The target was a DUF7264 domain-containing protein from an unclassified Nocardia, possibly a single domain of it.

Target sequence: MTIGNVPIHDRLILVAGQDLLHEIRLPADSRLEVGTAVKLVIYDRTEATQLATWPASVDTDRVRWTVTSEQTDQITSPGARFRIYVDYPDDTTQCWYAGPVYRYH

Starting nanobody, numbered sequentially along the chain: EVQLVESGGGLVQPGGSLRLSCAASGSISSGDNTAWYRQAPGKGRELVAGIRWTGSIRYADSVKGRFTISRDNAKNTLYLQMNSLRPEDTAVYYCAFLVGGFRSPDLLSYWGQGTLVTVSS

Computed backbone of the complex, before any changes:
Amino acid sequence: MTIGNVPIHDRLILVAGQDLLHEIRLPADSRLEVGTAVKLVIYDRTEATQLATWPASVDTDRVRWTVTSEQTDQITSPGARFRIYVDYPDDTTQCWYAGPVYRYH
Amino acid sequence: EVQLVESGGGLVQPGGSLRLSCAASGSISSGDNTAWYRQAPGKGRELVAGIRWTGSIRYADSVKGRFTISRDNAKNTLYLQMNSLRPEDTAVYYCAFLVGGFRSPDLLSYWGQGTLVTVSS
């Protein structure tokens, strides 16, 4: 039995010179409450230091990122990691995704 | 590393005013939620006022209409204007920069040392 909400483990892929354009859609019967905010946070290898924070555009059924290559190219720390946090209007926080940042040339 | 330094606390009579400041040093994320918490003797730490990284503002019911939170992003400084102070506002006031929401204050948060506010006649 697992207790707690485990984030989805995945990779964040960054390509030099390429903007990050990404979308997460909610299941058809799910909606994000108005006032929900979503951010992607980049950490160093130890997850002790935040290297960047990239806000998402939030709609009721999806979240989207448009992060320029100027921003993403600044992530040069070896072994960087990311998390996607959701701040709900009742001031609670959930982590949806967590994992390594993979730098593809 | 981020350091937070509070200032502006002191002794004030009921009905008086104080303005607290919290200066952040070092490299901080523009995506942090920021807040003032307070802790009275023998009690837990409670949210007083907060500004989410989106700009939305929260107040504890006990301070609405009397306290005003504001943030100067260019100076990395958080403020709390406290008016119409009451004895029950006596506490150590802490500023915090938080990754998470105000009910998740332990998640990768930075805290100041605290500044004492005493409201007494």
């Amino acid at each position: 039995m697992t207790i707690g909400n485990v984030p989805i483990h995945d990779r964040l892929i960054l390509v030099a010179g390429q903007d990050l354009l990404h979308e997460i859609r909610l299941p058809a019967d799910s909606r994000l409450e108005v006032g929900t905010a979503v951010k992607l946070v980049i950490y160093d290898r130890t997850e002790a230091t935040q290297l960047a924070t990239w806000p998402a555009s939030v709609d009721t059924d999806r979240v989207r990122w448009t992060v320029t290559s100027e921003q993403t190219d600044q992530i040069t720390s070896p072994g960087a990691r990311f998390r996607i946090y959701v701040d709900y209007p009742d001031d609670t926080t959930q982590c949806w995704y967590a994992g390594p940042v993979y730098r593809y040339h | 590393e981020v350091q937070l330094v509070e200032s502006g606390g002191g002794l004030v009579q009921p009905g008086g005013s104080l303005r607290l400041s919290c200066a952040a040093s070092g490299s901080i994320s523009s995506g942090d939620n920021t807040a003032w918490y307070r802790q009275a003797p023998g009690k837990g730490r409670e949210l007083v006022a907060g500004i989410r990284w989106t700009g939305s503002i929260r107040y504890a019911d006990s301070v609405k209409g009397r306290f005003t939170i504001s943030r100067d992003n260019a100076k990395n400084t958080l403020y709390l204007q406290m008016n119409s102070l009451r004895p029950e506002d006596t506490a150590v006031y802490y500023c915090a920069f938080l990754v998470g929401g105000f009910r998740s204050p332990d998640l990768l948060s930075y805290w100041g040392q605290g500044t004492l506010v005493t409201v007494s006649s």

All structures and effects on binding described here were computed, and none was measured.

## Round 1: positions 29 and 52

The binder took two swaps, S to E at position 29 in CDR1 and R to I at position 52 in CDR2. S29 had hydrogen-bonded to target T53, and R52 to the backbone of target G35 and D87. Predicted affinity turned out lower. No reliable pose emerged. Isoleucine cannot replace arginine's hydrogen bonds, a plausible cost, though the glutamate may also have contributed.

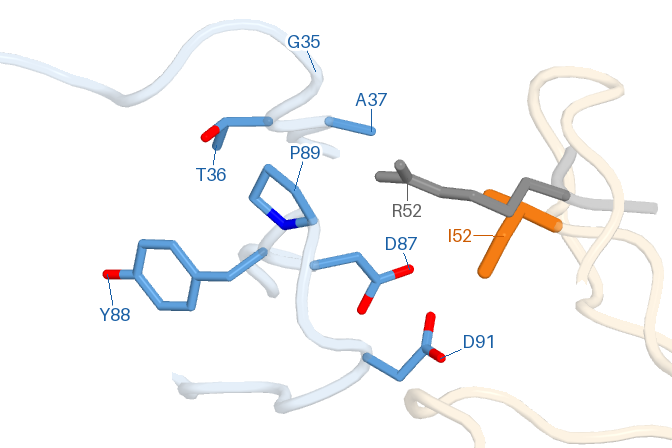
R to I at position 52 near target G35, D87 and D91, with the old side chain gray, the new one orange and target residues blue. Each close-up shows one of several predicted models, with close polar atoms joined by dashes; the discussion ignores those that don't recur across predictions.

## Round 2: positions 31, 101 and 110

The swaps were G to L at position 31 in CDR1 and, in CDR3, G to Q at 101 and Y to F at 110. The glycines' backbones had hydrogen-bonded to target K39 and T93 respectively, while Y110 grazed target A48. Against the working design, still the starting sequence, this was predicted to be a poorer binder. Its placement was uncertain. Position 101 may need glycine's backbone freedom, but no swap was isolated.

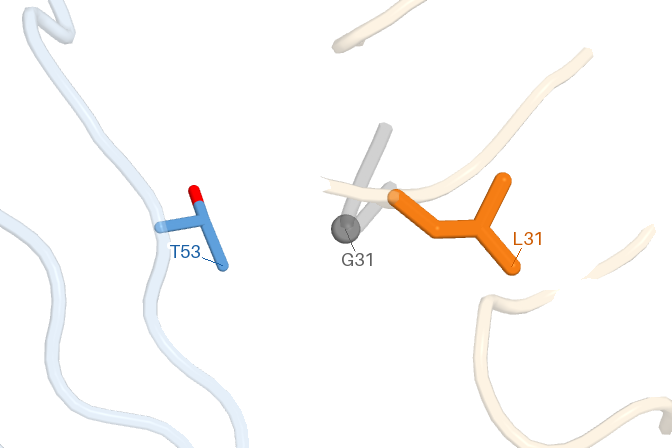
G to L at position 31 beside target T53.

## Round 3: positions 31, 101 and 104

G to L at position 31 came with G to L at 101 and S to N at 104. The glycines had supplied backbone bonds to target K39 and T93, and S104 had brushed target D91, T92 and T93. The variant was expected to bind less readily. It lacked a dependable pose. This round and the previous one both replaced both glycines, so neither position could be singled out.

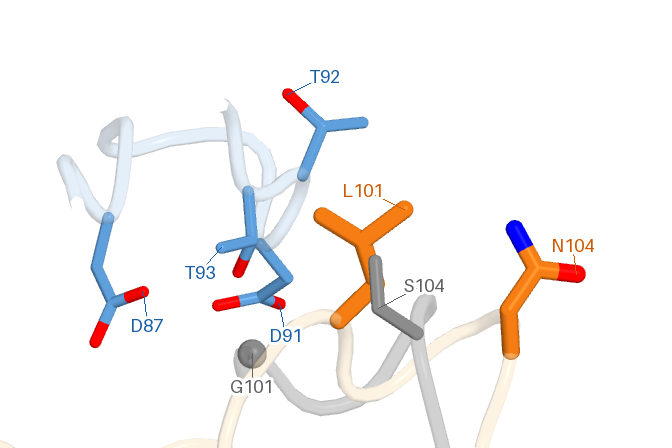
G to L at position 101 and S to N at 104, laid onto the earlier design's pose near target D87, D91, T92 and T93.

## Round 4: positions 53, 58 and 107

This round combined W to Q at position 53, R to H at 58 and L to V at 107. In CDR2, W53 had rested against target A37, V38, K39 and P55 and hydrogen-bonded to D87, while R58 had salt-bridged target D91 and bonded to the P89 backbone. L107 had leaned on target Y85. Computed affinity fell, with no convincing pose. Losing a broad aromatic face, a full positive charge and some hydrophobic reach together probably stripped away too much.

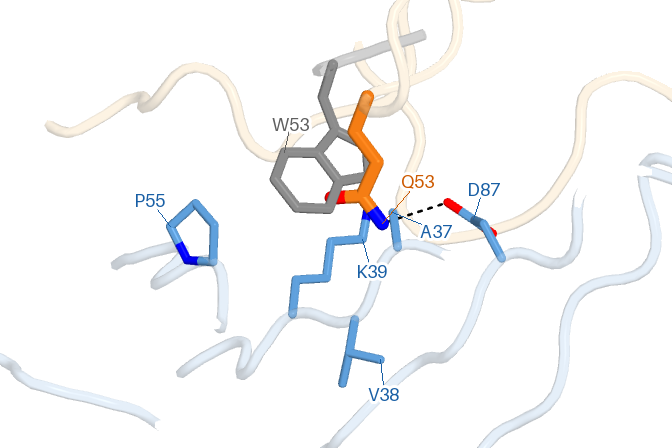
W to Q at position 53 among target A37, V38, K39, P55 and D87.

## Round 5: positions 58, 103 and 104

The swaps were R to L at position 58, R to K at 103 and S to E at 104. R58 had held the salt bridge to target D91, R103 had hydrogen-bonded to the backbone of target D90 and D91, and S104 had lain lightly alongside. The result was modelled as a weaker binder than the working design. Its pose was unresolved. Removing the salt bridge beside this acidic target loop was one likely factor.

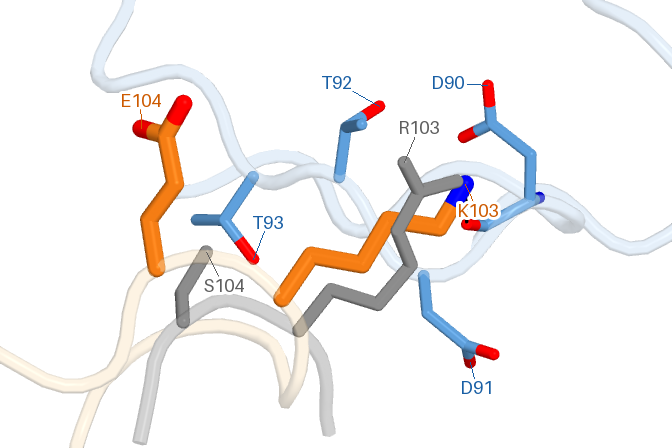
R to K at position 103 and S to E at 104 near target D90, D91, T92 and T93.

## Round 6: positions 58 and 107

R to S at position 58 was paired with L to F at 107. The arginine had engaged target P89 and D91, and the leucine target Y85. The nanobody was predicted to bind less readily and could not be placed with confidence. Serine lacks arginine's reach and charge, and phenylalanine may have crowded Y85, so either could have been responsible.

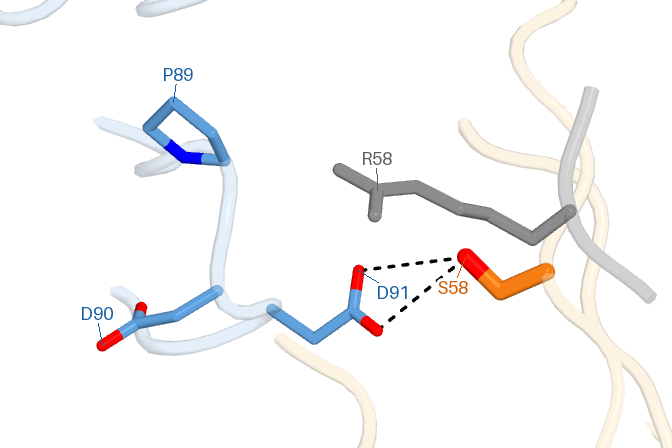
R to S at position 58 near target P89, D90 and D91.

## Round 7: positions 31 and 52

The binder received G to Q at position 31 and R to H at 52. G31 had made a backbone bond to target K39, and R52 had reached the backbone of target G35 and D87. Predicted affinity came out far higher, and this became the working design.

Q31 kept the K39 bond and added side-chain contact with target T53. H52 gave up G35 but both hydrogen-bonded to D87 and lay against it. Position 31 apparently had space to fill, and a compact polar ring may have suited D87, but the credit belonged to the pair.

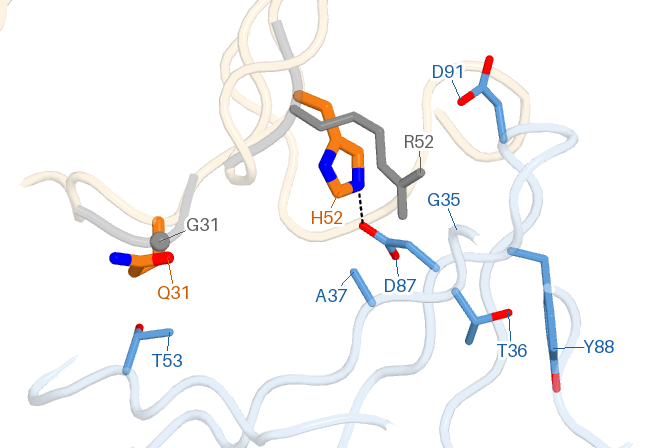
R to H at position 52 and G to Q at 31, with target G35, T53 and D87.

## Round 8: positions 32, 102 and 107

The swaps were D to N at position 32, F to V at 102 and L to F at 107. D32 had hydrogen-bonded to target Q50, F102 had paired backbones with target D91 and pressed against it, and L107 now touched target Y85 and T93. Against the new working design, the prediction was a far poorer binder. No trustworthy pose remained. A smaller, branched residue at 102 or a bulkier one at 107 could have unsettled CDR3.

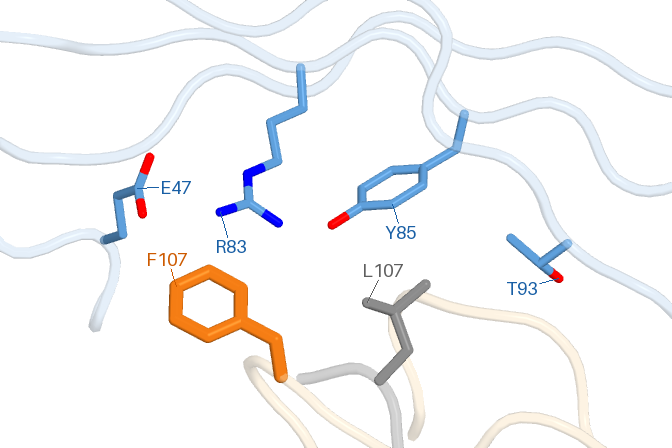
L to F at position 107 near target R83, Y85 and T93.

## Round 9: positions 33, 99 and 108

N to I at position 33 joined V to L at 99 and L to F at 108. N33 had hydrogen-bonded to target D87, V99 had bonded through its backbone to target K39 and touched Y85, and L108 had met target Y43. The variant was expected to bind much less readily, and its position was uncertain. Isoleucine would have denied D87 a polar partner, while the two larger side chains may have added crowding.

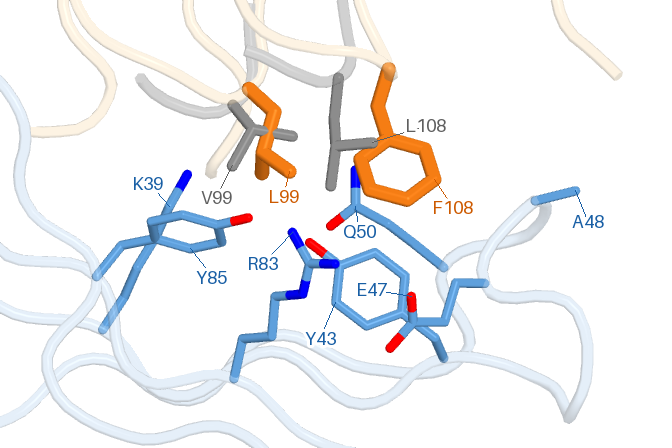
V to L at position 99 and L to F at 108 near target K39, Y43 and Y85.

## Round 10: position 31

The only swap was Q to L at position 31, where glutamine had touched target T53 and kept the backbone bond to K39. Modelled affinity rose, and the swap entered the working design.

L31 preserved both contacts and also reached target P55. A hydrophobic side chain probably suited the threonine methyl and proline ring better than an amide did. The same leucine had appeared in rounds 2 and 3, so those losses likely came from its companion swaps or the earlier background, which still had R52.

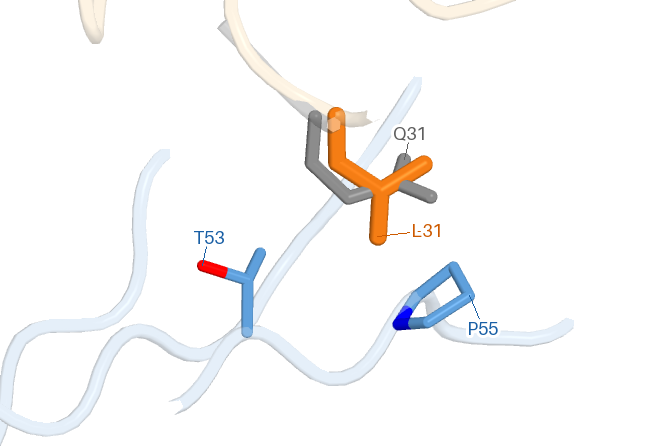
Q to L at position 31 beside target T53 and P55.

## Round 11: position 58

R to H at position 58 was tried alone. The arginine had lain against target D91 and formed a salt bridge with it. The swap was predicted to leave a poorer binder than the working design. H58 retained only a hydrogen bond to D91. Being shorter and mostly neutral, histidine probably made a weaker partner for the carboxylate, consistent with the losses in every earlier round that replaced R58.

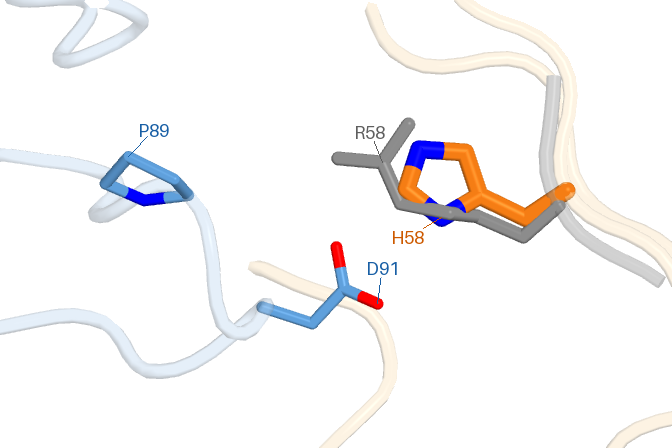
R to H at position 58 near target P89 and D91.

## Round 12: position 103

The swap was R to F at position 103. R103 had paired its backbone with target D91 and rested on D91 and T92. The nanobody was computed to bind far less readily, with no credible pose. Although phenylalanine could in principle keep the backbone bond, a rigid, uncharged ring was probably a poor match beside target D90 and D91.

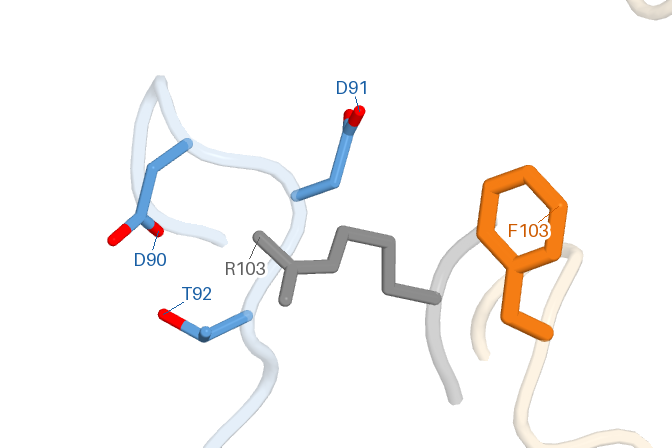
R to F at position 103 near target D90, D91 and T92.

## Round 13: positions 29, 31 and 53

The swaps were S to Q at position 29, L to F at 31 and W to V at 53. S29 by now only skimmed target Q50 and T53, L31 sat on target T53 and P55, and W53 covered target A37 to K39 and P55 while bonding to D87. Predicted affinity dropped sharply, and the complex had no settled arrangement. Valine could supply neither tryptophan's surface nor its hydrogen bond, although an oversized F31 might also have hurt.

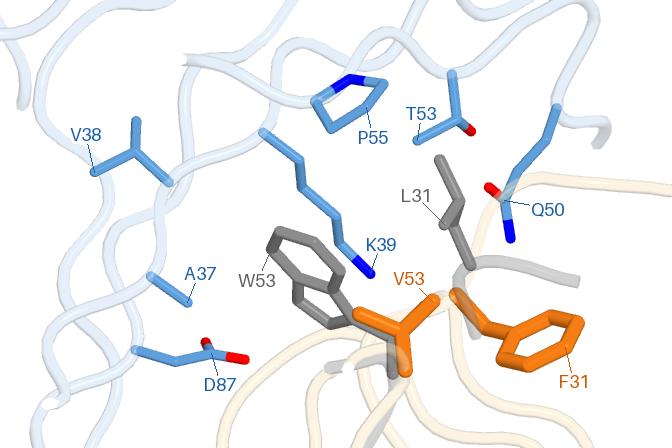
W to V at position 53 and L to F at 31, laid onto the earlier design's pose near target K39, T53, P55 and D87.

## Round 14: position 100

G to Q at position 100 changed a CDR3 residue that had only brushed target D87 and T93. Compared with the working design, the variant was expected to be a weaker binder. Q100 settled against target Y85 and T93, but binder L107 lost its contact with those same residues. The glutamine seemed to displace a better hydrophobic partner instead of adding to the interface.

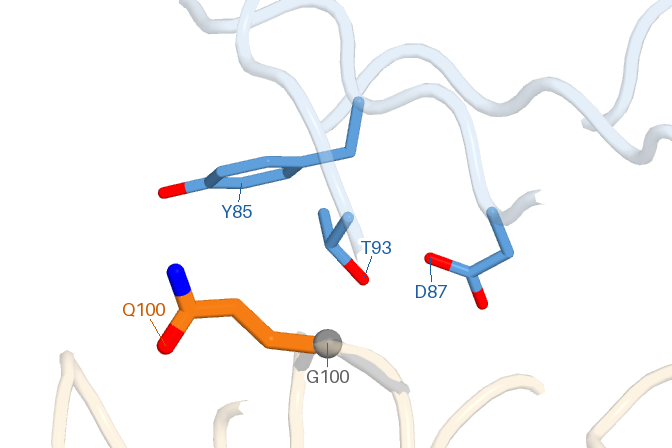
G to Q at position 100 near target Y85, D87 and T93.

## Round 15: positions 53 and 99

W to Y at position 53 came with V to L at 99. W53 had spanned target A37, V38, K39 and P55 and bonded to D87, while V99 had engaged target K39 and Y85. The variant was predicted to bind less readily.

L99 kept valine's contacts. Y53 still touched A37 and K39 and gained a hydrogen bond to the V38 backbone, but lost P55 and D87. Binder D32 also lost its bond to target Q50. Tyrosine's reduced coverage was the likelier cause, though it was not tested alone.

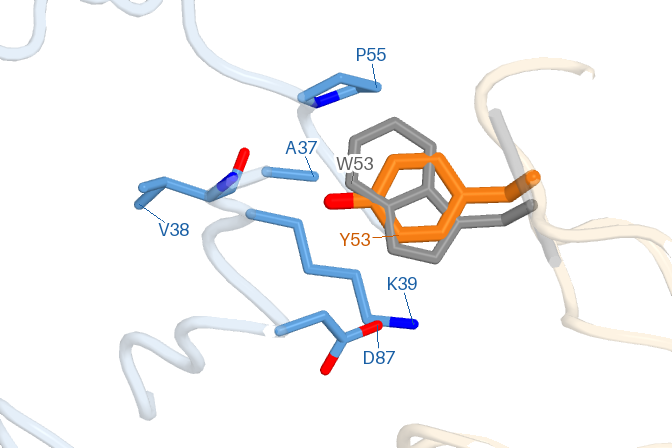
W to Y at position 53 among target A37, V38, K39, P55 and D87.

## Round 16: positions 32, 104 and 108

The swaps were D to N at position 32, S to D at 104 and L to G at 108. D32 had hydrogen-bonded to target Q50, S104 to the backbone of target T93, and L108 had rested on target Y43. Computed affinity turned out higher, and all three were carried forward.

N32 and D104 kept their predecessors' hydrogen bonds, while G108 made no lasting target contact. The contacts did not explain the gain, and no swap could be credited alone. The Y43 contact appeared dispensable, at least in this combination.

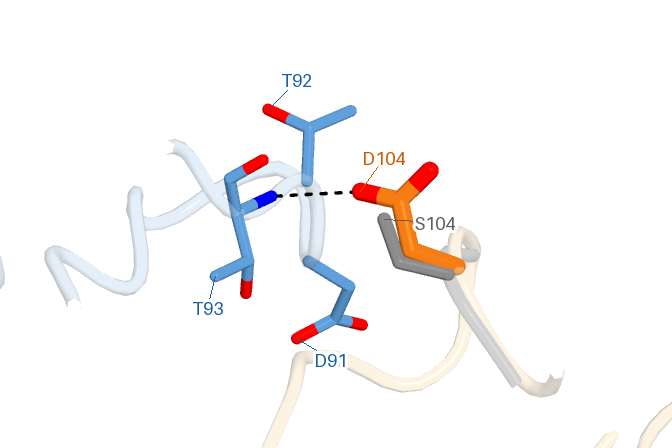
S to D at position 104 near target D91, T92 and T93.

## What the predictions favored

The round 16 design was the best overall, with a confidently modelled interface and far better predicted binding than the start. It carried L31, N32, H52, D104 and G108.

Final sequence: EVQLVESGGGLVQPGGSLRLSCAASGSISSLNNTAWYRQAPGKGRELVAGIHWTGSIRYADSVKGRFTISRDNAKNTLYLQMNSLRPEDTAVYYCAFLVGGFRDPDLGSYWGQGTLVTVSS

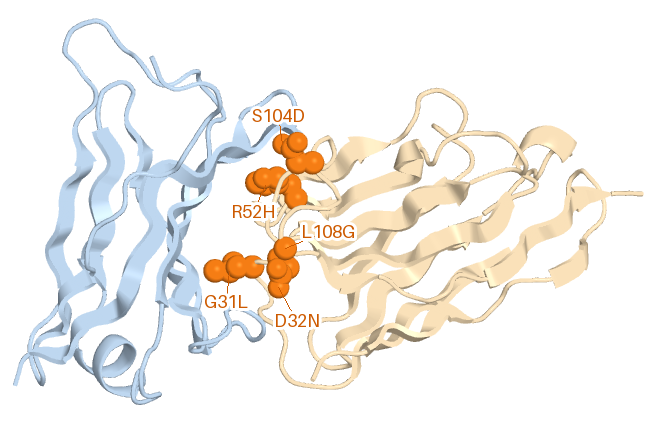
The whole final complex, with the target pale blue, the binder pale orange and side chains that differ from the start as orange spheres.

Along the target's strands, the predictions favored leucine at binder position 31 against T53 and P55, and tryptophan at 53 across A37 to K39 and P55. Target D87 was met by three hydrogen-bonding side chains, binder N33, H52 and W53. Binder V99 and L107 gave hydrophobic cover to target Y85, and N32 a polar partner to target Q50.

At the target's acidic loop, the predictions favored arginine at binder positions 58 and 103, which in the final model salt-bridged D91 and D90 respectively. Backbone hydrogen bonds from binder L31, V99 and G101 to R103 tied the loops to target K39, T93 and D91.

The clearest things to avoid, each predicted to weaken binding on its own, were histidine at 58, phenylalanine at 103 and glutamine in place of G100. Replacing W53, G101 or L107, or putting isoleucine at 33 or 52, also accompanied predicted losses, though only alongside other swaps.